The target is an HPr family phosphocarrier protein from Bacillaceae: MILSQIIVNIPRGLQARNTCRLYVIASSFECNIHIIYKGITCEMDLMDIMNLNVLERDELTLVANGKDEKDAISTLKKFLSEGKFSFNNN

The starting binder is a nanobody: QVQLQESGGGLVQAGSSLRLACAATGSTSSILRIGWYRQAPGKQRGMVAIINMFGVTRYADSVKGRFTISRDNAKNTVYLQMNSLKPEDTATYYCHAKSTSPSGSSLGPESYWGQGTQVTVSS

Co-folded model of the target and the binder:
Amino acid sequence: MILSQIIVNIPRGLQARNTCRLYVIASSFECNIHIIYKGITCEMDLMDIMNLNVLERDELTLVANGKDEKDAISTLKKFLSEGKFSFNNN
Amino acid sequence: QVQLQESGGGLVQAGSSLRLACAATGSTSSILRIGWYRQAPGKQRGMVAIINMFGVTRYADSVKGRFTISRDNAKNTVYLQMNSLKPEDTATYYCHAKSTSPSGSSLGPESYWGQGTQVTVSS
């Protein structure tokens, strides 16, 4: 299990498209991933995450538990903090 | 709606190499993770090697250093290079894909399996 505090540095924070992108990234890993934001624990669910209203420059905690938890946290930090994450073609 | 077709299985001597291929068709842009599972008679199906949409790989301990998973995005094909084959690698090898739902349904991502290809390693 890994807990990682992240400063969100993506335009418009976790609005509709960014939440969908977060969901896709998280779902590509085997481990369980959830968010803690302002004391609220939120599972990886599109509507629940959008309802958190996470803004640019807000802090959240990522929690990953499973075989690939290190790779999941590393990838999610690049997406949330770097703001220029590119998806590969499938 | 992803279809998976395996090829490359066969009968080989211990110490030989084989390369399996899994050709994916249909909604391939929705594939989150794809890889290989195997099942020997009387055993449970187990993960062998997987690769996600970002190129992150994971291997079963029993195949690390001998097997390599790779992806050709232009052909929508995933390969398993199997080197230094052992009799205990004998199994039916299945391609598996995890795909996202376009609607983001509460049912979660969908799972697709190929029909399997037999690998038999004689001593």

Residues are numbered sequentially along each chain, without an antibody numbering scheme. The site centers on target residues Val24 to Glu30, where a helix runs into a loop. Nearby, the target offers Lys67, Asp71, Thr75 and, toward its C terminus, Phe85 and Phe87. The binder's CDR2 makes most of the starting contacts, with help from CDR1 and CDR3.

Every structure and outcome here is a prediction, with no binding experiment behind it. Each variant carries substitutions in the binder and is compared with the parent, the best design up to that point.

The first variant changes serine 30 to leucine and leucine 32 to isoleucine, both in CDR1. Ser30 has no steady contact, while Leu32 rests on target Ser27 and Ser28. The prediction flags a possible affinity gain, and this variant becomes the parent. Ile32 keeps both contacts, and Leu30 reaches target Phe87. Binder Ile32's neighbor loops also adjust: Met53 gains a backbone hydrogen bond to target Asn88, and Pro109 meets target Tyr23. Added nonpolar contact may help, but neither substitution can be credited alone.

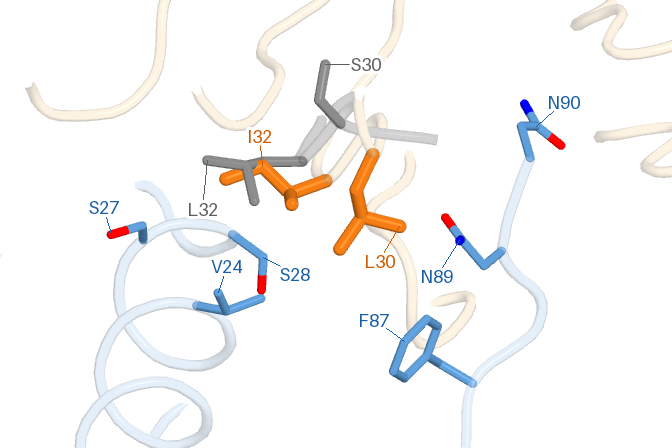
Serine 30 to leucine and leucine 32 to isoleucine near target Ser27, Ser28 and Phe87, with old side chains gray, new ones orange and target residues blue. Here and below, any dashes link polar atoms that lie close in one sampled model; the text counts only contacts that most of the models share.

Next come isoleucine 32 to leucine and arginine 58 to glutamate. Ile32 lies on target Ser27 and Ser28, and Arg58 forms a salt bridge with target Glu30 while touching Lys67. As modeled, the pair appears to impair binding. Leu32 keeps the serine contacts. Glu58 pairs with target Lys67 but sits close to the target's acidic Glu30 and Asp68, so repulsion plausibly outweighs the new bridge.

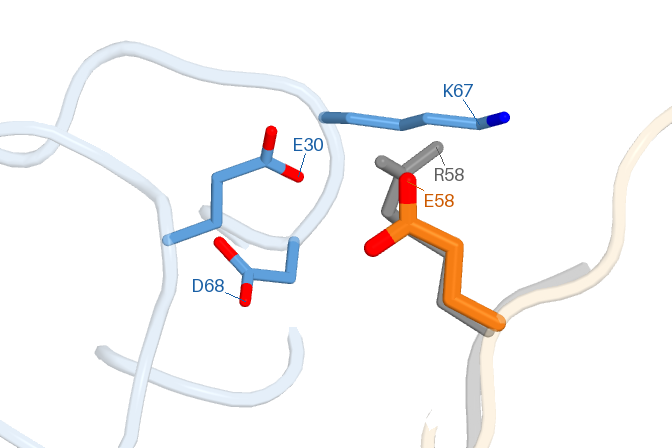
Arginine 58 to glutamate, with target Glu30, Lys67 and Asp68.

Asparagine 52 to aspartate alters a CDR2 residue that packs against target Ser28 and hydrogen bonds to it. With this substitution, predicted affinity falls steeply. No reliable pose emerges, so contacts offer no explanation. Aspartate is similar in shape, but its charge and lack of a side-chain hydrogen bond donor may suit this spot poorly.

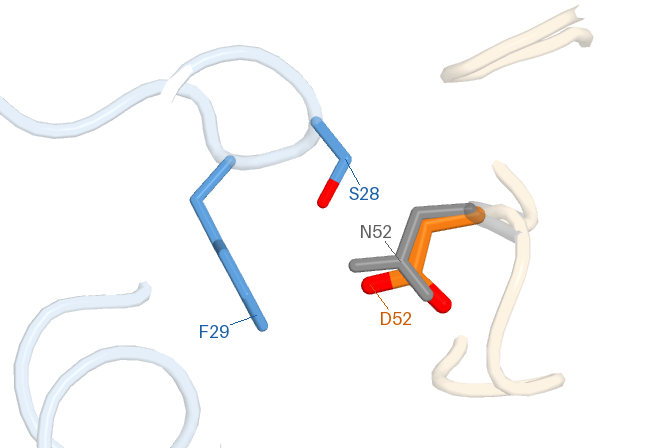
Asparagine 52 to aspartate, laid onto the parent's pose beside target Ser28 and Phe29.

Methionine 53 to isoleucine is paired with phenylalanine 54 to methionine. Met53 touches target Val24, Ser28 and Phe87, and Phe54 touches target Ile25, Phe29 and Thr75. Relative to the parent, this is a better predicted binder, and both substitutions are carried forward. Ile53 retains target Val24, Phe87 and the backbone bond to Asn88, while Met54 settles against target Ile25, Thr75 and Phe87. A branched residue beside a flexible one may fit this nonpolar patch more comfortably.

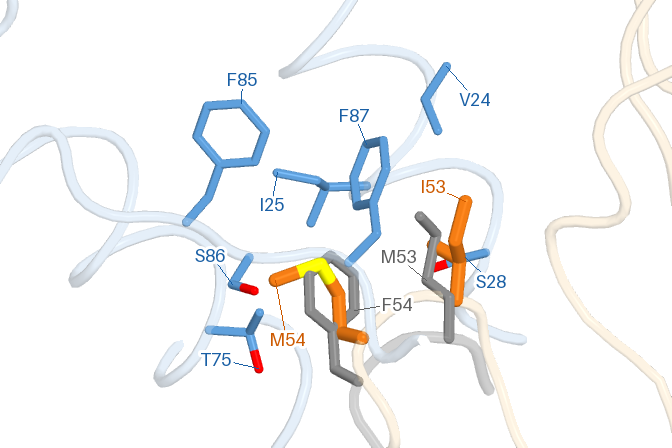
Methionine 53 to isoleucine and phenylalanine 54 to methionine among target Val24, Ile25, Thr75 and Phe87.

Arginine 58 to tyrosine replaces the residue that bridges to target Glu30 and leans on Lys67. The model flags a possible large affinity loss and cannot place the binder with confidence. Tyrosine, like glutamate, lacks the positive charge that this acidic neighborhood seems to favor.

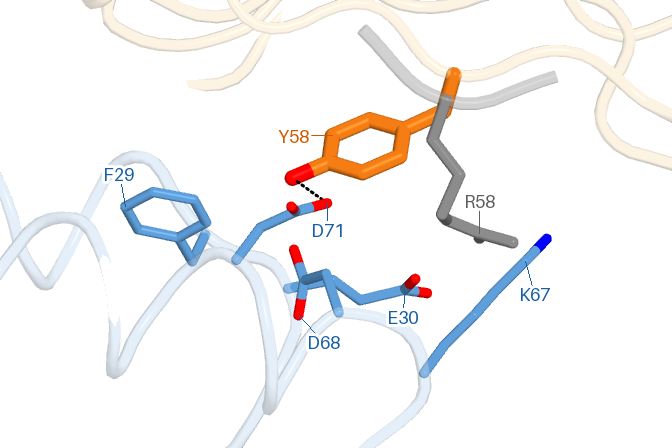
Arginine 58 to tyrosine, with target Glu30, Lys67, Asp68 and Asp71.

Asparagine 52 to phenylalanine and isoleucine 53 to tyrosine come together. Asn52 bonds to target Ser28, and Ile53 packs on target Val24 and Phe87. The modeled pair appears to impair binding severely, leaving no dependable pose. Two adjacent rings may crowd the interface, and phenylalanine cannot replace asparagine's hydrogen bond.

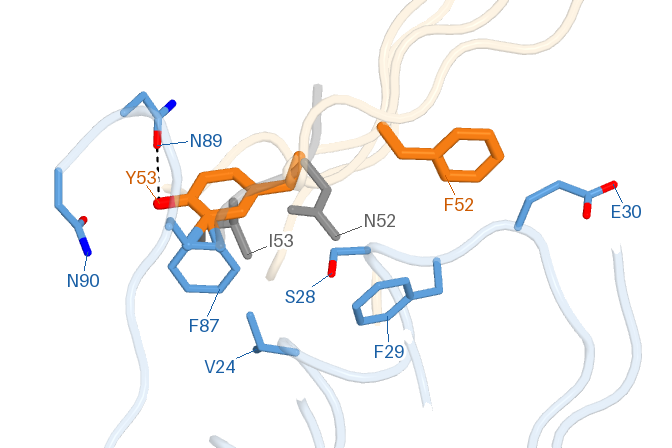
Asparagine 52 to phenylalanine and isoleucine 53 to tyrosine near target Val24, Ser28 and Phe87.

Glycine 55 to tyrosine adds a side chain where the binder only grazes target Asn88. Computed affinity stays about where it was, and the parent is retained. Tyr55 packs against Asn88 and hydrogen bonds to it, but binder Ile53 loses its backbone bond to that residue, and binder Asn73 loses contact with target Asn89. The gains and losses may simply cancel.

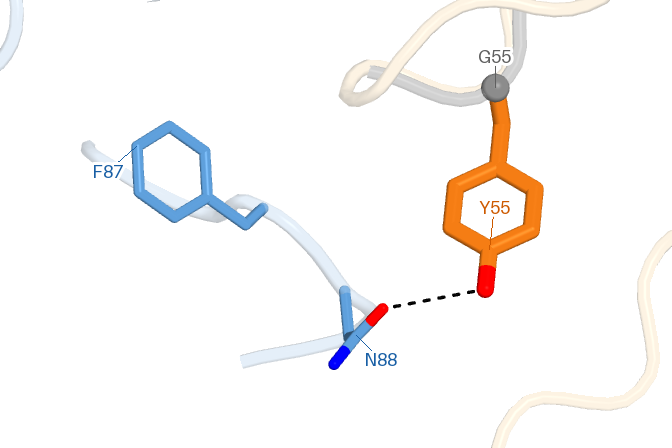
Glycine 55 to tyrosine beside target Phe87 and Asn88.

In CDR3, proline 109 to leucine changes a residue that now only brushes target Tyr23. Compared with the parent, the variant is predicted to bind better, and it becomes the new parent. Leu109 packs on both Tyr23 and Ser27 of the target. Its longer nonpolar side chain probably covers helix surface that proline cannot reach.

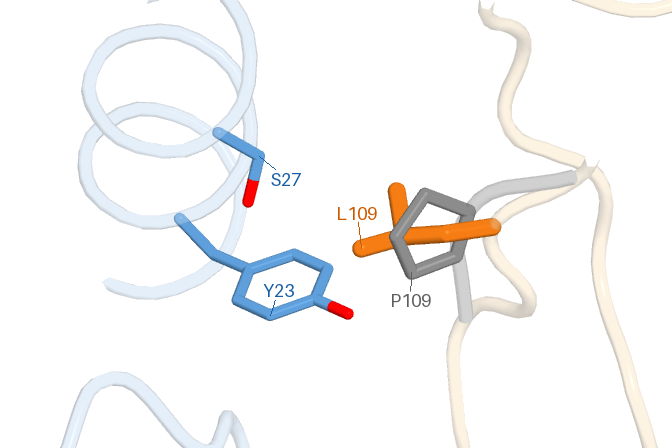
Proline 109 to leucine against target Tyr23 and Ser27.

Threonine 57 to histidine accompanies arginine 58 to tyrosine. Thr57 scarcely meets target Asp71, and Arg58 holds the salt bridge to target Glu30. The prediction flags a possible steep drop in affinity. His57 finds no steady partner, and Tyr58 lies on target Lys67 and Asp68 with no bridge. Binder Arg33 also loses its bond to the target's Ser28 backbone. Tyr58 fares similarly alone, making it the likelier cause.

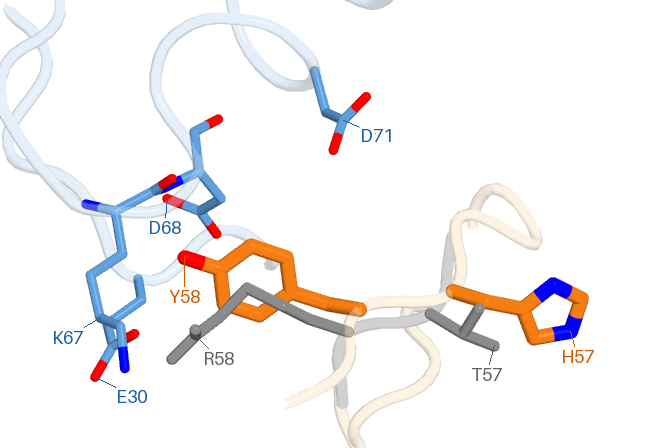
Threonine 57 to histidine and arginine 58 to tyrosine near target Glu30, Lys67, Asp68 and Asp71.

Another variant takes isoleucine 50 to leucine and lysine 98 to histidine. Ile50 packs on target Glu30, and Lys98 hydrogen bonds to the backbone of target Ser27. In the model, these substitutions appear to weaken binding. Leu50 keeps its contact, whereas His98 makes no lasting one. Histidine may be too short to reach the backbone, though the two effects are not separated.

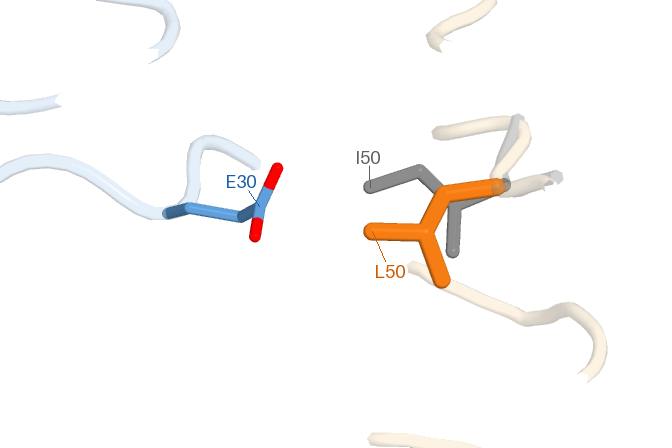
Isoleucine 50 to leucine beside target Glu30.

Leucine 107 to isoleucine concerns a CDR3 residue that packs on target Tyr23 and bonds to it through the binder's backbone. With this swap, predicted affinity is essentially unchanged, so the parent keeps leucine. Ile107 preserves both interactions and adds target Cys20 and Leu46, while binder Ile53 loses target Val24. Either isomer seems to serve here.

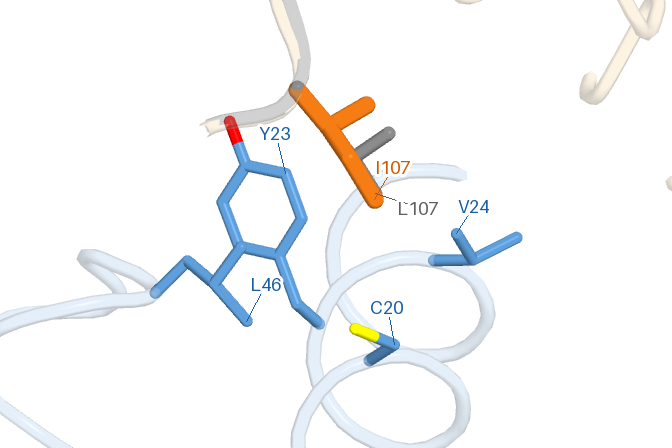
Leucine 107 to isoleucine among target Cys20, Tyr23 and Leu46.

Arginine 33 to lysine is combined with valine 56 to tyrosine. Arg33 hydrogen bonds to the backbone of target Ser28 and Phe29 and packs on Glu30, while Val56 touches target Phe29 and Asp71. Against the parent, this is a far poorer predicted binder, without a trustworthy pose. Lysine may not reproduce arginine's spread of hydrogen bonds, or tyrosine may be too bulky for valine's place.

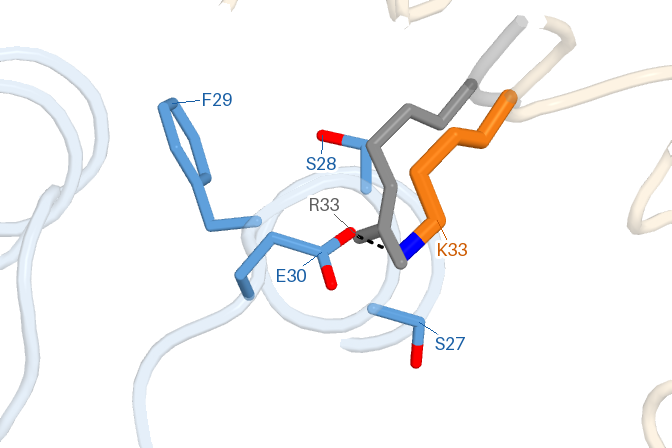
Arginine 33 to lysine near target Ser28, Phe29 and Glu30.

Asparagine 52 to leucine puts a similarly sized nonpolar group where the binder hydrogen bonds to target Ser28. The calculation flags a possible major affinity loss. Leu52 packs on target Ser28 and Phe29, but the hydrogen bond is gone. Binder Arg33 gains a salt bridge to target Glu30 while losing its bond to the Phe29 backbone. Together with the aspartate result, this suggests a need for a neutral polar side chain.

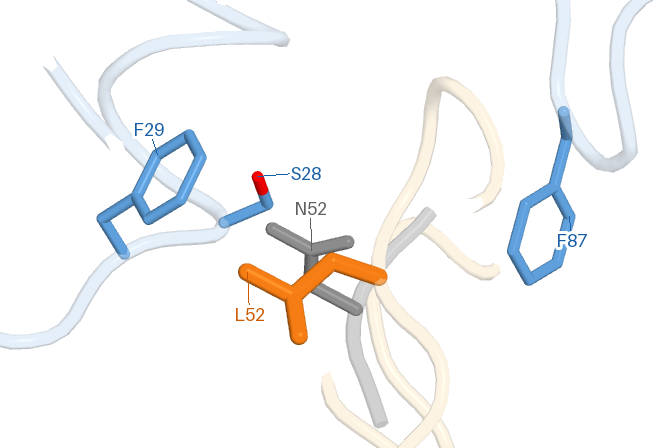
Asparagine 52 to leucine, with target Ser28, Phe29 and Phe87.

Isoleucine 53 to tyrosine and methionine 54 to phenylalanine change the pair covering target Val24, Ile25, Thr75 and Phe87. The modeled substitutions appear to impair binding greatly. Phe54 packs widely, but Tyr53 keeps only target Phe87, the pose shifts, and binder Leu107 loses its hold on target Tyr23. Earlier parents accommodate Phe54, so Tyr53, or the two rings together, may be displacing the binder.

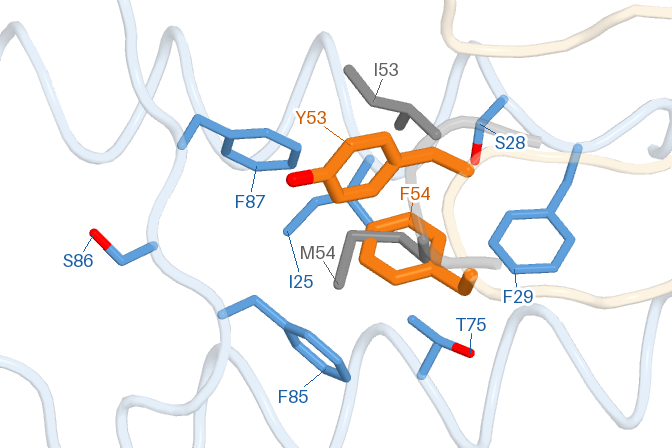
Isoleucine 53 to tyrosine and methionine 54 to phenylalanine near target Ile25, Phe29, Phe85 and Phe87.

Isoleucine 32 to aspartate is tried with methionine 54 to phenylalanine. Ile32 sits on target Ser27 and Ser28, and Met54 on target Ile25, Thr75 and Phe87. With these substitutions, expected affinity drops sharply, and the binder's placement is uncertain. Burying a charge at position 32 could be costly, although Phe54 may share the blame.

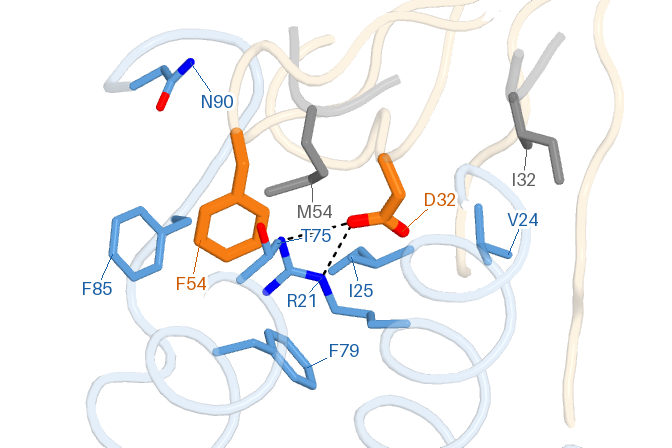
Isoleucine 32 to aspartate and methionine 54 to phenylalanine, with target Val24, Ile25, Thr75 and Phe85.

Asparagine 52 to leucine returns alongside lysine 98 to arginine. The old residues hydrogen bond to target Ser28 and the target's Ser27 backbone, respectively. Relative to the parent, this is a poorer predicted binder, though less so than with Leu52 alone. Leu52 again lacks the hydrogen bond, but Arg98 bonds to the backbone of target Ser27 and Phe29 and bridges to Glu30. Arginine therefore seems to compensate in part.

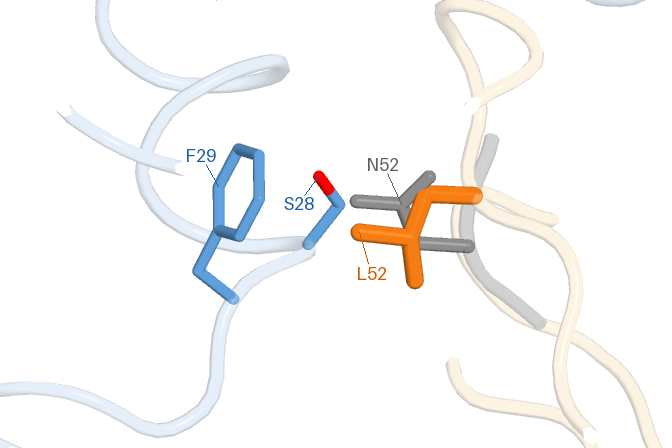
Asparagine 52 to leucine beside target Ser28 and Phe29.

Leucine 30 to aspartate alters a residue that, in this parent, only skims target Val24. The prediction flags possibly no real change in affinity, and the parent stands. Asp30 makes no steady contact, suggesting that this position now contributes little.

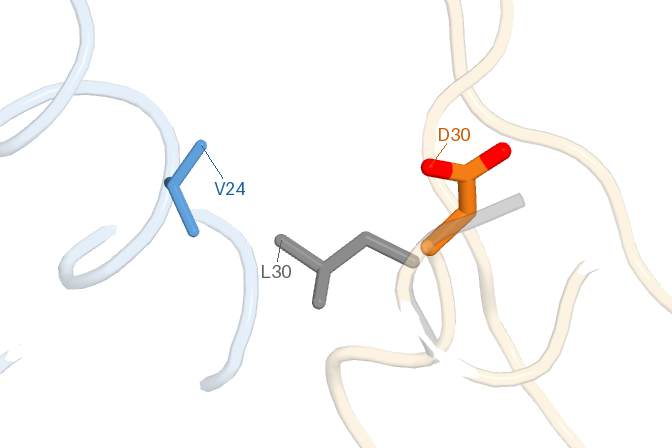
Leucine 30 to aspartate near target Val24.

The best design overall carries Leu30, Ile32, Ile53, Met54 and Leu109. It has a confidently modeled interface and is predicted to bind far better than the start.

Its sequence is: QVQLQESGGGLVQAGSSLRLACAATGSTSLIIRIGWYRQAPGKQRGMVAIINIMGVTRYADSVKGRFTISRDNAKNTVYLQMNSLKPEDTATYYCHAKSTSPSGSSLGLESYWGQGTQVTVSS

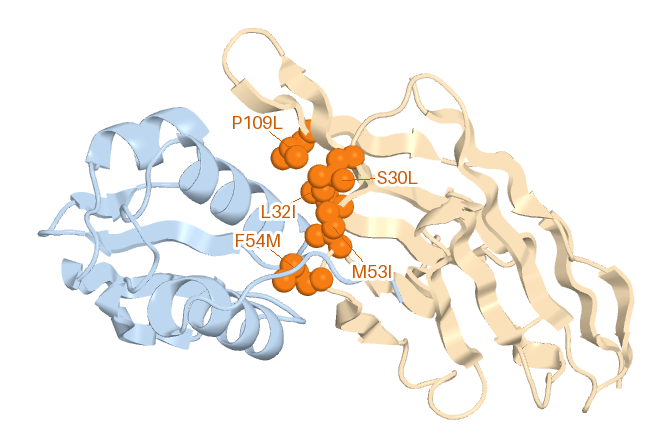
The final complex, with the target pale blue, the binder pale orange and side chains that differ from the start as orange spheres.

For this target, the predictions favor a polar core flanked by aliphatic packing. In the core, keep binder Asn52 on target Ser28, and binder Arg58 paired with target Glu30. Binder Arg33 and Lys98 supply long hydrogen bond donors to the target backbone from Ser27 to Phe29, although neither is changed in isolation. Arginine at 98 looks promising but is tested only alongside Leu52.

Around that core, the predictions favor binder Ile32 over the target's two serines, Ile53 and Met54 on the patch around target Val24, Ile25 and Phe87, and Leu109 with leucine or isoleucine at 107 against target Tyr23. Binder positions 30 and 55 appear more forgiving. The predictions argue against acidic residues at 52 and 58, against trading either position's polar bond for packing, and, less conclusively, against aspartate at 32 or tyrosine at 53 and 56.